How does a nanobody grip a surface that mixes greasy side chains, positive charges and exposed backbone? That is the problem on our target, a nucleotidyltransferase domain-containing protein from an Omnitrophica bacterium. Burying carbon is generally favorable, but a polar group that gives up its water needs a partner in return.

Target sequence: MVKTKPQLRAIVKRLVAQLEEKSIFVQKLILFGSYVTGKAEEYSDMDIAVISDSFRGKGILKRQELLGEALYSLGEPIEALGYTVSEYRNIKPASFLSEIISSGKVIYSKN

Starting nanobody: DVQLQASGGGSVQAGGSLRLSCVASQNDLINYLVGWYRQVPGSQRERVALIDGDFTNYAGSVEGRFTISRDNAKNSIYLQMNNLKPEDSAVYYCRANYFDDYWGQGTQVTVSS

Predicted structure:
């Protein structure tokens, strides 16, 4: 079943806590993909963009490693992508991040 | 729930200026990603400008001419549009997004040459 808003809030709280244990301090989480287009089905992965300055200086493989370690204990089918704040602030036209921002839902914002 | 009321559109000659306003029903949009989008008939809405906390982002076609801002005391989001061109003609929509996605009803901007 597609997650309800209270379920999403609980997942977000746990996800942020797990990322912080790995010294990844989250500025923003953006939900995208089937969960926001309304095409999510039972067992669909939640696609989440993680915006964090903690990814600065880290390549894609290292970001994926850190995200995977944090996601391991959540028990939720999440696919995460890591972006720096600089990448978020300098959105390139026609980029995947541009698509995420255009259609996605912010589910966490620090402040 | 957030309700967004867009206004400030109209007809203007090329080179002119307009200021769009979007009034939100909720006082605290600090966690919301807010922005302006525009759409011509038959096309998808395109991003014009975003504001998120202390930073702003603009589509290349409007950079240097448009300025997005917000006034928390008035629950308002603005788009100052200077040096308008006929290709800026569209319906302009404000958007606020946090868990739920809220769109204003749109305001028409028409720029004649």
């Amino acid at each position: 079943m597609v997650k309800t808003k209270p379920q999403l809030r609980a997942i977000v709280k746990r996800l942020v806590a797990q990322l912080e244990e790995k010294s990844i301090f989250v500025q923003k989480l953006i939900l995208f993909g089937s969960y926001v287009t309304g095409k999510a089905e039972e067992y669909s992965d939640m696609d989440i963009a993680v915006i964090s300055d903690s990814f600065r200086g880290k390549g894609i493989l290292k970001r994926q490693e850190l995200l995977g370690e944090a996601l391991y204990s959540l028990g939720e089918p999440i696919e995460a992508l890591g972006y720096t704040v600089s990448e978020y602030r300098n959105i390139k036209p026609a980029s995947f991040l541009s698509e995420i921002i255009s259609s996605g839902k912010v589910i966490y914002s620090k402040n | 729930d957030v309700q967004l009321q867009a206004s400030g559109g109209g007809s203007v000659q090329a080179g002119g200026s307009l200021r769009l306003s979007c009034v939100a029903s909720q006082n605290d949009l600090i966690n919301y990603l807010v922005g302006w989008y525009r759409q011509v008939p038959g096309s998808q809405r395109e991003r014009v400008a975003l504001i998120d906390g202390d930073f702003t982002n603009y589509a290349g076609s409007v950079e240097g001419r448009f300025t997005i801002s917000r006034d928390n005391a008035k629950n308002s989001i603005y788009l100052q549009m200077n040096n308008l061109k006929p290709e800026d003609s569209a319906v302009y929509y404000c958007r606020a997004n946090y868990f739920d996605d809220y769109w204003g009803q749109g305001t028409q901007v028409t720029v004649s040459s």

Numbering runs sequentially along each chain, without antibody conventions. Every structure and outcome here is a computational prediction, not an assay result. Each mutant is built on the running best, initially the starting nanobody, and its mutations carry forward only if it takes that place.

## Mutant 1

Q: Binder Phe55 in CDR2 rests against target Tyr88 and Arg89, while Asp100 in CDR3 forms a salt bridge with target Lys5. With phenylalanine 55 to glutamate and aspartate 100 to glutamine, do we retain, exceed or fall short of the running best's binding?

A: We fall far short in the prediction. No reliable bound arrangement emerges. Losing the ring, the charge pair or both could be responsible.

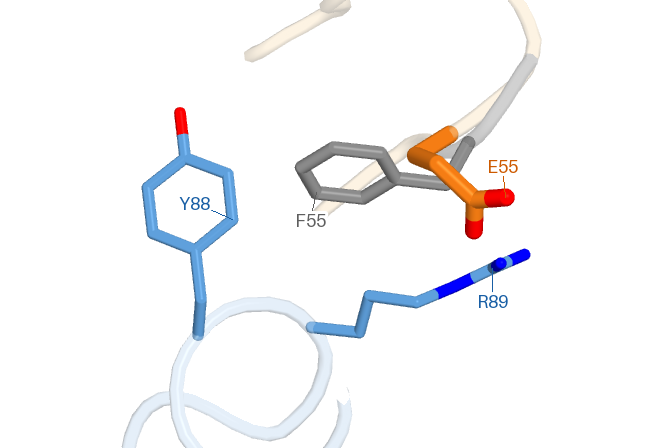
Phenylalanine 55 to glutamate, overlaid on the earlier pose near target Tyr88 and Arg89, with the old side chain gray, the new orange and the target blue. Here and below, any dashes link polar atoms that lie close in one sampled model; the text counts only contacts that most of the models share.

## Mutant 2

Q: In CDR3, Tyr98 lies along target Val106, Ile107 and Tyr108. Phe99 meets target Lys5, Leu8, Arg9 and Ile107, and pairs backbones with Val106. If we swap tyrosine 98 to serine and phenylalanine 99 to tryptophan, does the binder hold on differently?

A: Yes, it is predicted to hold better, and becomes the running best. Ser98 only grazes the target, but Trp99 keeps its predecessor's contacts, reaches target Val12 and hydrogen-bonds to the Ile107 backbone. Binder Arg47 also meets target Ile91. The larger ring plausibly helps, though neither mutation is tested alone.

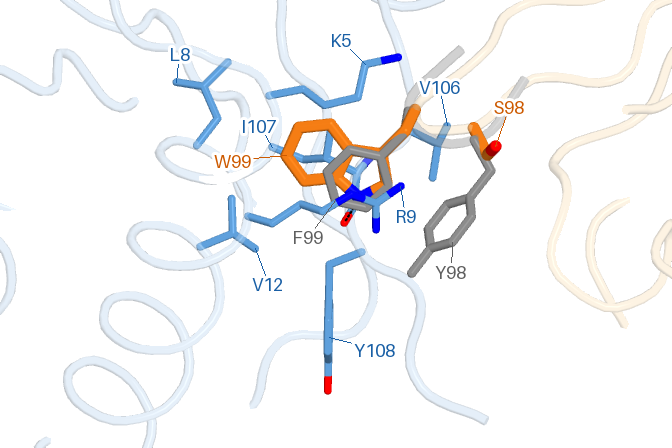
Tyrosine 98 to serine and phenylalanine 99 to tryptophan, with target Lys5, Leu8, Arg9, Val12 and Val106 to Tyr108.

## Mutant 3

Q: In CDR2, Asp52 forms a salt bridge with target Lys28 and a hydrogen bond with Tyr88; Phe55 now touches target Val85 and Arg89. If aspartate 52 to tyrosine and phenylalanine 55 to tyrosine were the only differences, would binding remain the same?

A: No, predicted binding would drop sharply. The complex cannot be placed with confidence. Lost charge or added bulk might explain it.

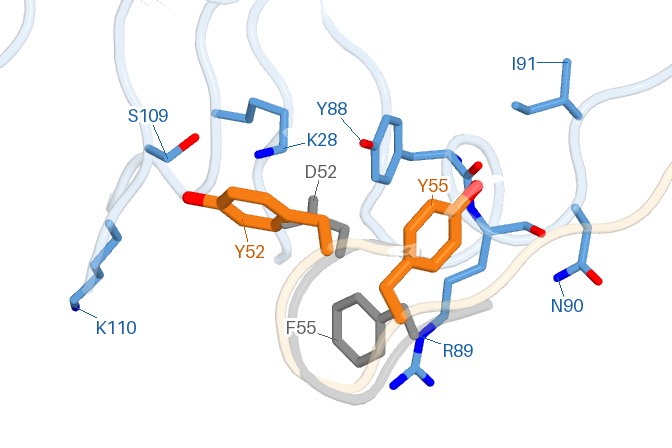
Aspartate 52 and phenylalanine 55 to tyrosine, overlaid on the earlier pose near target Lys28, Tyr88 and Arg89.

## Mutant 4

Q: Binder Ser98 skims target Lys105 and Val106, and Asp100 pairs with target Lys5. Do serine 98 to tyrosine and aspartate 100 to asparagine affect binding?

A: They seem to: predicted binding improves, and this is our new running best. Tyr98 again covers target Val106 through Tyr108, while Asn100 keeps a neutral hydrogen bond to Lys5. Restored packing may contribute, but the two effects are not separated.

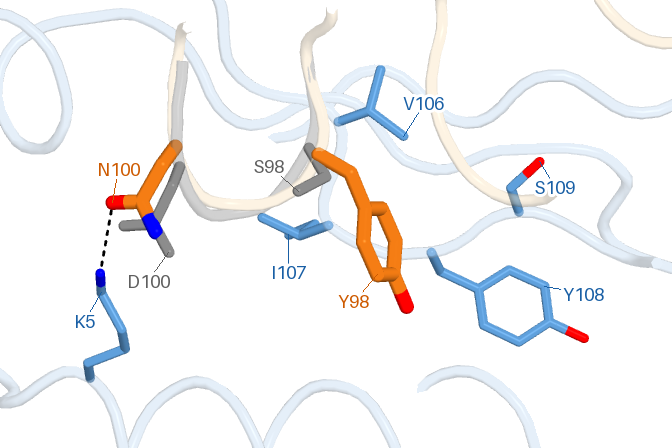
Serine 98 to tyrosine and aspartate 100 to asparagine, with target Lys5 and Val106 to Ser109.

## Mutant 5

Q: Asn31 in CDR1 brushes target Val106, Ser109 and Asn111, and Tyr98 covers the neighboring target strand. With asparagine 31 to glutamate and tyrosine 98 to leucine, do we match, beat or trail the running best?

A: We trail it badly in the model. Glu31 makes only glancing contact, and Leu98 reaches just target Val106. Leucine may cover too little strand, or the new charge may be unwelcome.

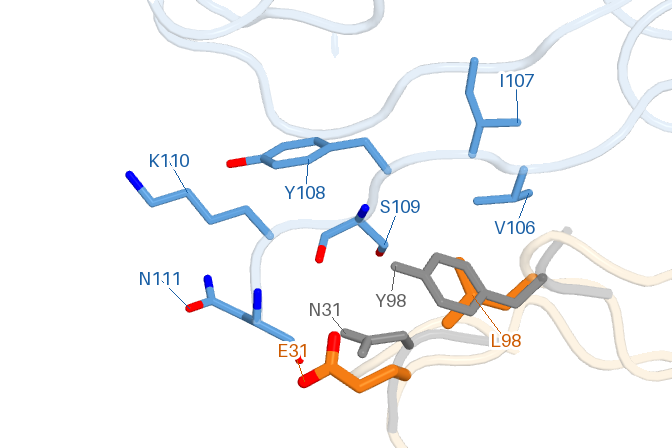
Asparagine 31 to glutamate and tyrosine 98 to leucine, with target Val106 to Asn111.

## Mutant 6

Q: Binder Asp52 engages both Lys28 and Tyr88 on the target. Does swapping aspartate 52 to serine change the hold?

A: Yes, the predicted hold loosens. Ser52 hydrogen-bonds to Lys28, but the salt bridge and Tyr88 contacts disappear. A short hydroxyl apparently cannot do both of the carboxylate's jobs.

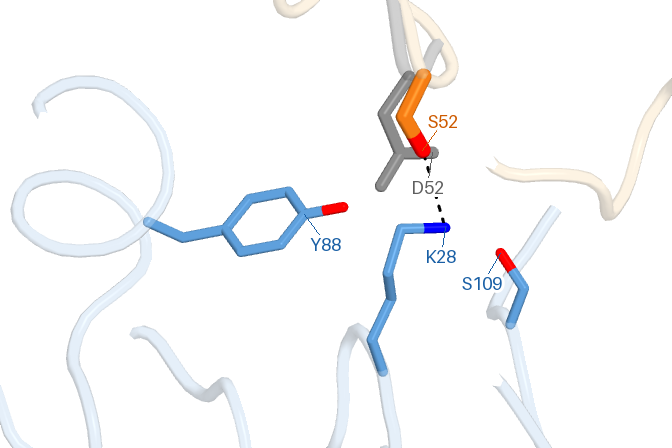
Aspartate 52 to serine, with target Lys28, Tyr88 and Ser109.

## Mutant 7

Q: Arg95, at the base of CDR3, hydrogen-bonds to the backbone of target Ile101 and Ser102. With arginine 95 to phenylalanine as the only difference, would binding stay the same?

A: No, computed binding would fall steeply. Phe95 finds no lasting contact. Backbone carbonyls at a helix end accept hydrogen bonds, and a phenyl ring has none to offer, which probably explains the loss.

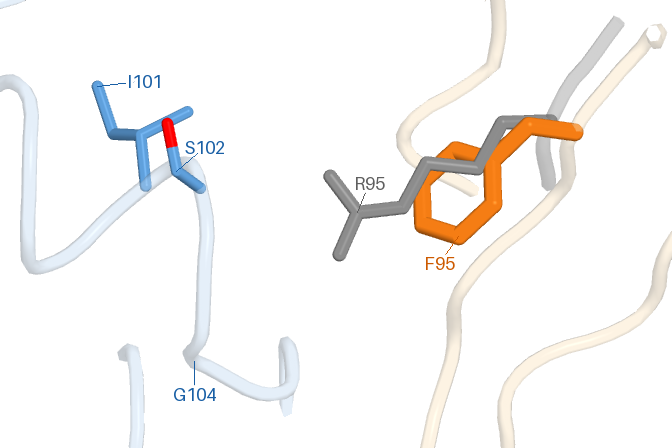
Arginine 95 to phenylalanine, with target Ile101, Ser102 and Gly104.

## Mutant 8

Q: Binder Asp52 bridges target Lys28 and Tyr88, and Asn100 hydrogen-bonds to target Lys5. Do aspartate 52 to tryptophan and asparagine 100 to aspartate affect binding?

A: They seem to: modelled binding weakens. Trp52 spreads over target Gln27, Lys28, Ile51 and Tyr88 and hydrogen-bonds to Ser109, while binder Phe55 loses Tyr88. Asp100 regains the Lys5 salt bridge. Together, these gains apparently fail to repay what is lost.

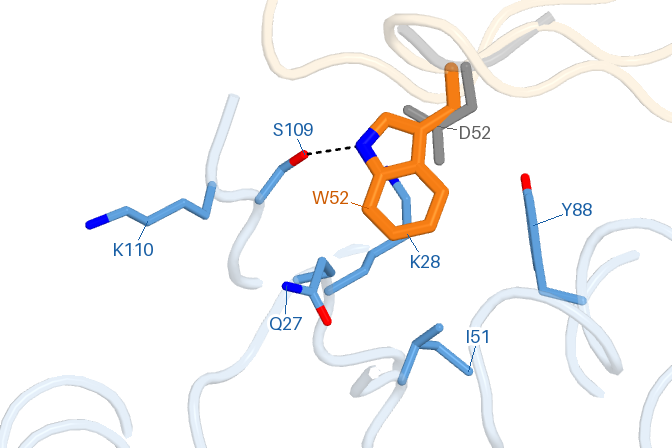
Aspartate 52 to tryptophan, with target Gln27, Lys28, Ile51, Tyr88 and Ser109.

## Mutant 9

Q: Ile30 in CDR1 scarcely reaches target Asn111. Does isoleucine 30 to phenylalanine retain, exceed or fall short of the running best's binding?

A: It roughly retains predicted binding, so the running best stands. Phe30 leans on Asn111, but this polar residue at the chain's end probably offers a ring little to bury.

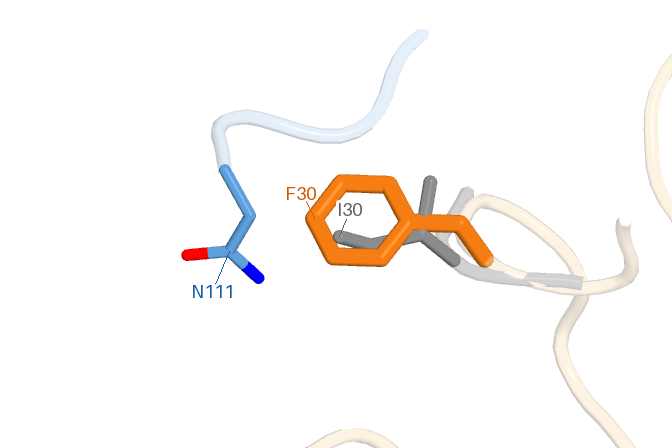
Isoleucine 30 to phenylalanine, beside target Asn111.

## Mutant 10

Q: Return to binder Arg95 and its bonds to the target's Ile101 and Ser102 backbone. If we swap arginine 95 to leucine, does the hold change?

A: Yes, the model loses much of its hold. Leu95 makes no stable contact, and binder Asn57 loses its hydrogen bond to the target's Arg89 backbone, although binder Asp101 gains a salt bridge with target Lys105. As with phenylalanine, missing donors are the likely cause.

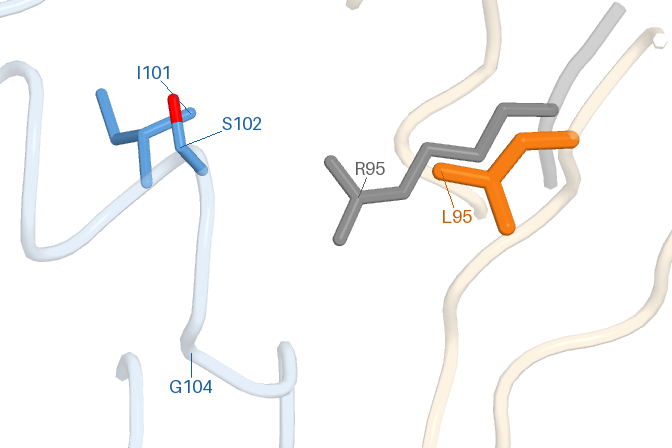
Arginine 95 to leucine, with target Ile101, Ser102 and Gly104.

## Mutant 11

Q: Binder Phe55 sits on target Tyr88 and Arg89, and Tyr98 on target Val106 through Tyr108. With phenylalanine 55 to tryptophan and tyrosine 98 to asparagine, would binding remain the same?

A: No, it is expected to decrease. Trp55 keeps both partners, but Asn98 hardly meets the strand, and binder Asp52 stops packing against Tyr88. Reduced strand coverage is a plausible cause, though tryptophan could share the blame.

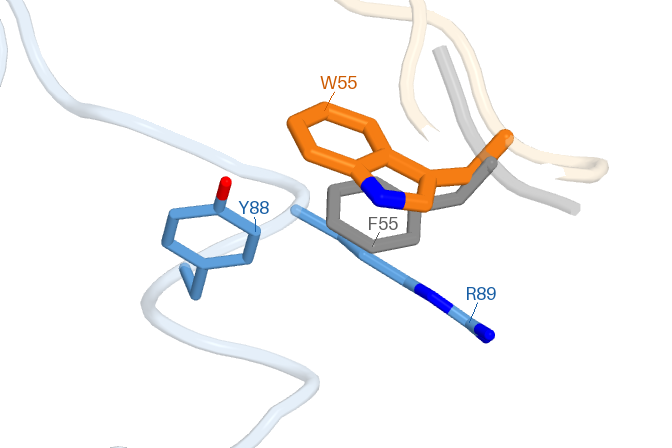
Phenylalanine 55 to tryptophan, with target Tyr88 and Arg89.

## Mutant 12

Q: Binder Asp52 holds target Lys28 and Tyr88, while Asn100 holds target Lys5. Do aspartate 52 to valine and asparagine 100 to glutamine affect binding?

A: They seem to: predicted binding weakens greatly. No trustworthy complex forms. Valine can make neither of aspartate's polar bonds, but glutamine's extra length could also matter.

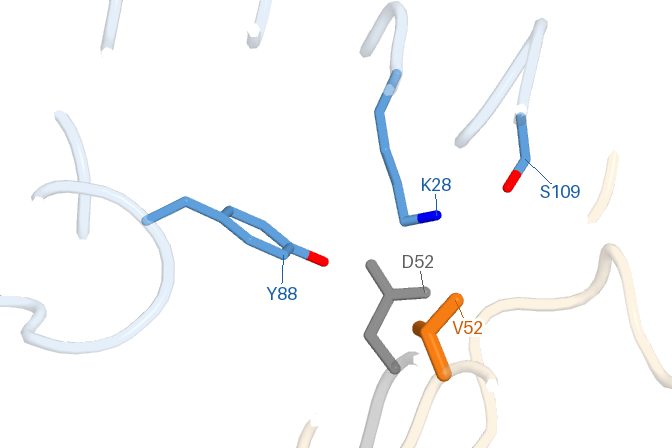
Aspartate 52 to valine, with target Lys28, Tyr88 and Ser109.

## Mutant 13

Q: Val34 in CDR1 has no persistent contact with the target. Does valine 34 to leucine match, beat or trail the running best?

A: It beats it in the prediction and becomes the running best. Leu34 also stays off the target, so contacts do not explain the gain. Better packing within the nanobody is one possibility.

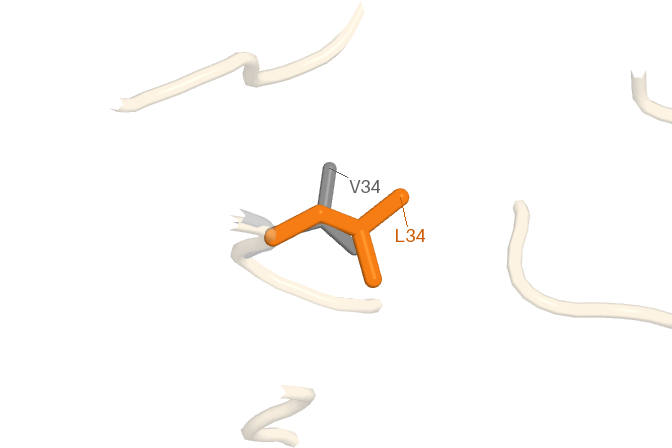
Valine 34 to leucine, with no target residue near enough to draw.

## Mutant 14

Q: Neither Ile30 in CDR1 nor Asp101 in CDR3 now touches the target consistently. If we swap isoleucine 30 to arginine and aspartate 101 to asparagine, does the binder hold differently?

A: Not really; predicted binding is much as before, and we keep the running best. Arg30 grazes target Asn111. Asn101 hydrogen-bonds to the target's Gly104 backbone, but binder Asn100 releases target Lys5, so gain and loss may cancel.

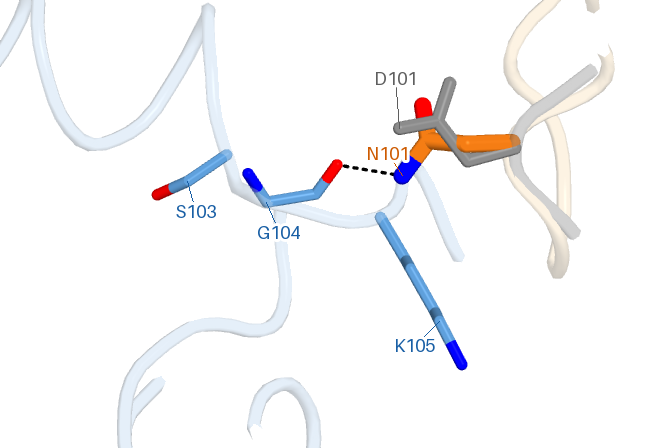
Aspartate 101 to asparagine, with target Ser103, Gly104 and Lys105.

## Mutant 15

Q: Leu33 in CDR1 presses on target Val106, and Phe55 on target Tyr88 and Arg89. With leucine 33 to glycine and phenylalanine 55 to methionine, would binding stay the same?

A: No, modelled binding would decrease greatly. Met55 keeps both partners and adds target Val85, but Gly33 nearly loses Val106, and binder Tyr98 loses target Tyr108. Removing leucine may leave a gap, though methionine's part is unresolved.

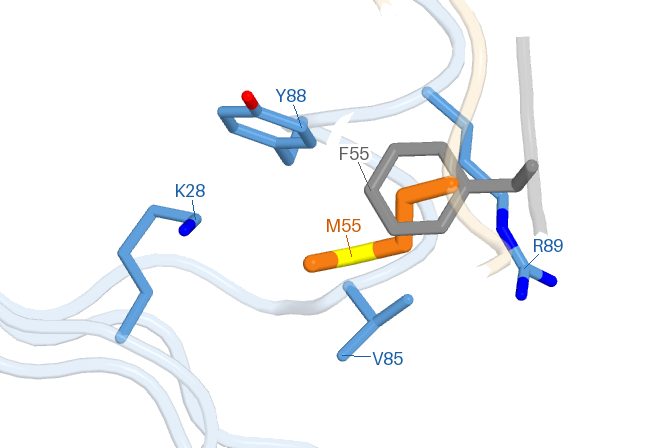
Phenylalanine 55 to methionine, with target Lys28, Val85, Tyr88 and Arg89.

## Mutant 16

Q: Leu50 in CDR2 lightly touches target Ile91 and Ile101. Does leucine 50 to phenylalanine affect binding?

A: It seems to: computed binding weakens. Phe50 packs against both isoleucines, so the contacts alone do not explain this. Perhaps the rigid ring crowds the space.

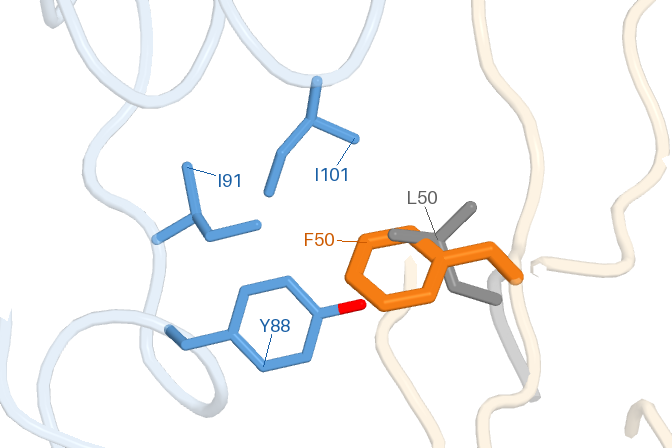
Leucine 50 to phenylalanine, with target Tyr88, Ile91 and Ile101.

## Mutant 17

Q: Asn97 in CDR3 hydrogen-bonds to the backbone of target Gly104 and Val106 and lies against Lys105. Does asparagine 97 to glutamate retain, exceed or fall short of the running best's binding?

A: It falls far short in the prediction. Glu97 keeps the Val106 bond but loses Gly104 and makes no salt bridge with Lys105. Binder Arg95 also loses its bond to target Ile101. A longer side chain that cannot donate hydrogen bonds probably upsets this network.

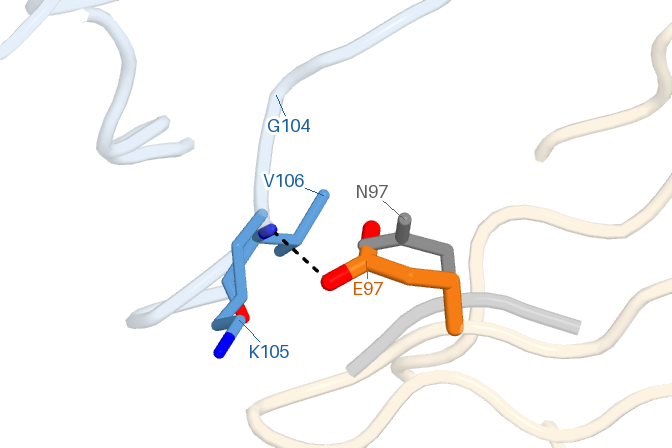
Asparagine 97 to glutamate, with target Gly104, Lys105 and Val106.

## Mutant 18

Q: Binder Asp52 still pairs with target Lys28 and hydrogen-bonds to Tyr88. If we swap aspartate 52 to phenylalanine, does the hold change?

A: Yes, the predicted hold is far weaker. Phe52 touches target Lys28, Tyr88, Val106 and Ser109 without either polar bond, and binder Arg95 loses its bond to target Gly104. As with tryptophan, broader packing seems a poor substitute for the carboxylate.

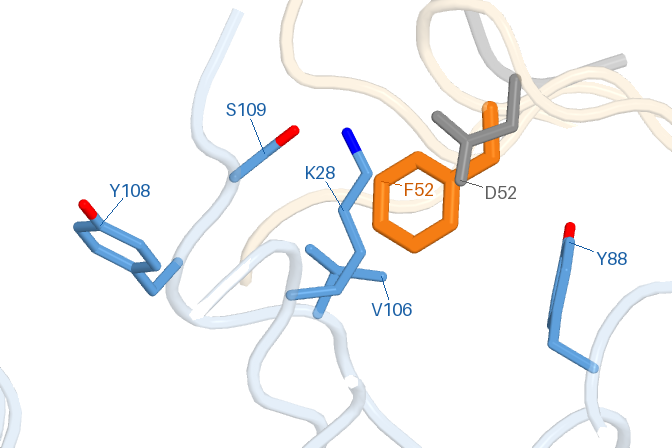
Aspartate 52 to phenylalanine, with target Lys28, Tyr88, Val106, Tyr108 and Ser109.

## What the target asks for

The overall best is mutant 13, which carries valine 34 to leucine, phenylalanine 99 to tryptophan and aspartate 100 to asparagine, with Tyr98 restored. It is predicted to bind far better than the start, through a confidently modelled interface.

Final nanobody: DVQLQASGGGSVQAGGSLRLSCVASQNDLINYLLGWYRQVPGSQRERVALIDGDFTNYAGSVEGRFTISRDNAKNSIYLQMNNLKPEDSAVYYCRANYWNDYWGQGTQVTVSS

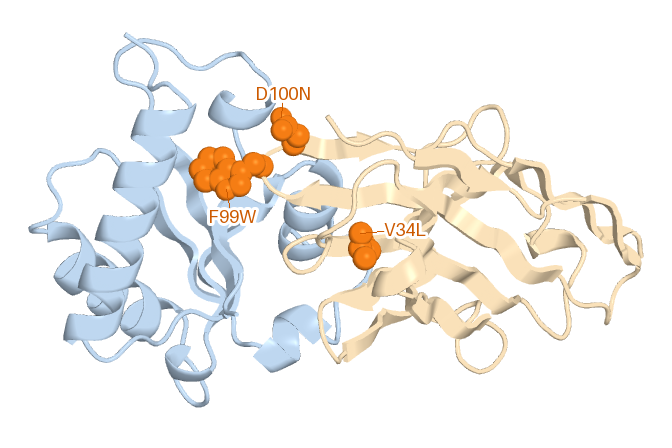
The final complex, with the target pale blue, the binder pale orange and side chains that differ from the start as orange spheres.

The predictions favor specific polar partners at three binder positions: Asp52 for target Lys28 and Tyr88, and the donors Arg95 and Asn97 for the target backbone between Ile101 and Val106. Single mutations support each of these.

Around them, the favored design puts Trp99 against the target helix bearing Leu8 and Val12, Tyr98 and Leu33 on target Val106, Phe55 on target Tyr88 and Arg89, and Asn100 beside target Lys5. These choices rest on paired mutations and are less certain. Framework Arg47 and CDR2 Asn57 add contacts but are never varied. Leucine is favored at binder position 34, away from the target, while position 30 appears tolerant.

The predictions argue against hydrophobic replacements at binder positions 52 and 95, serine at 52, glutamate at 97 and phenylalanine at 50. On this surface, touching more of the target does not appear to make up for losing a well-placed polar partner.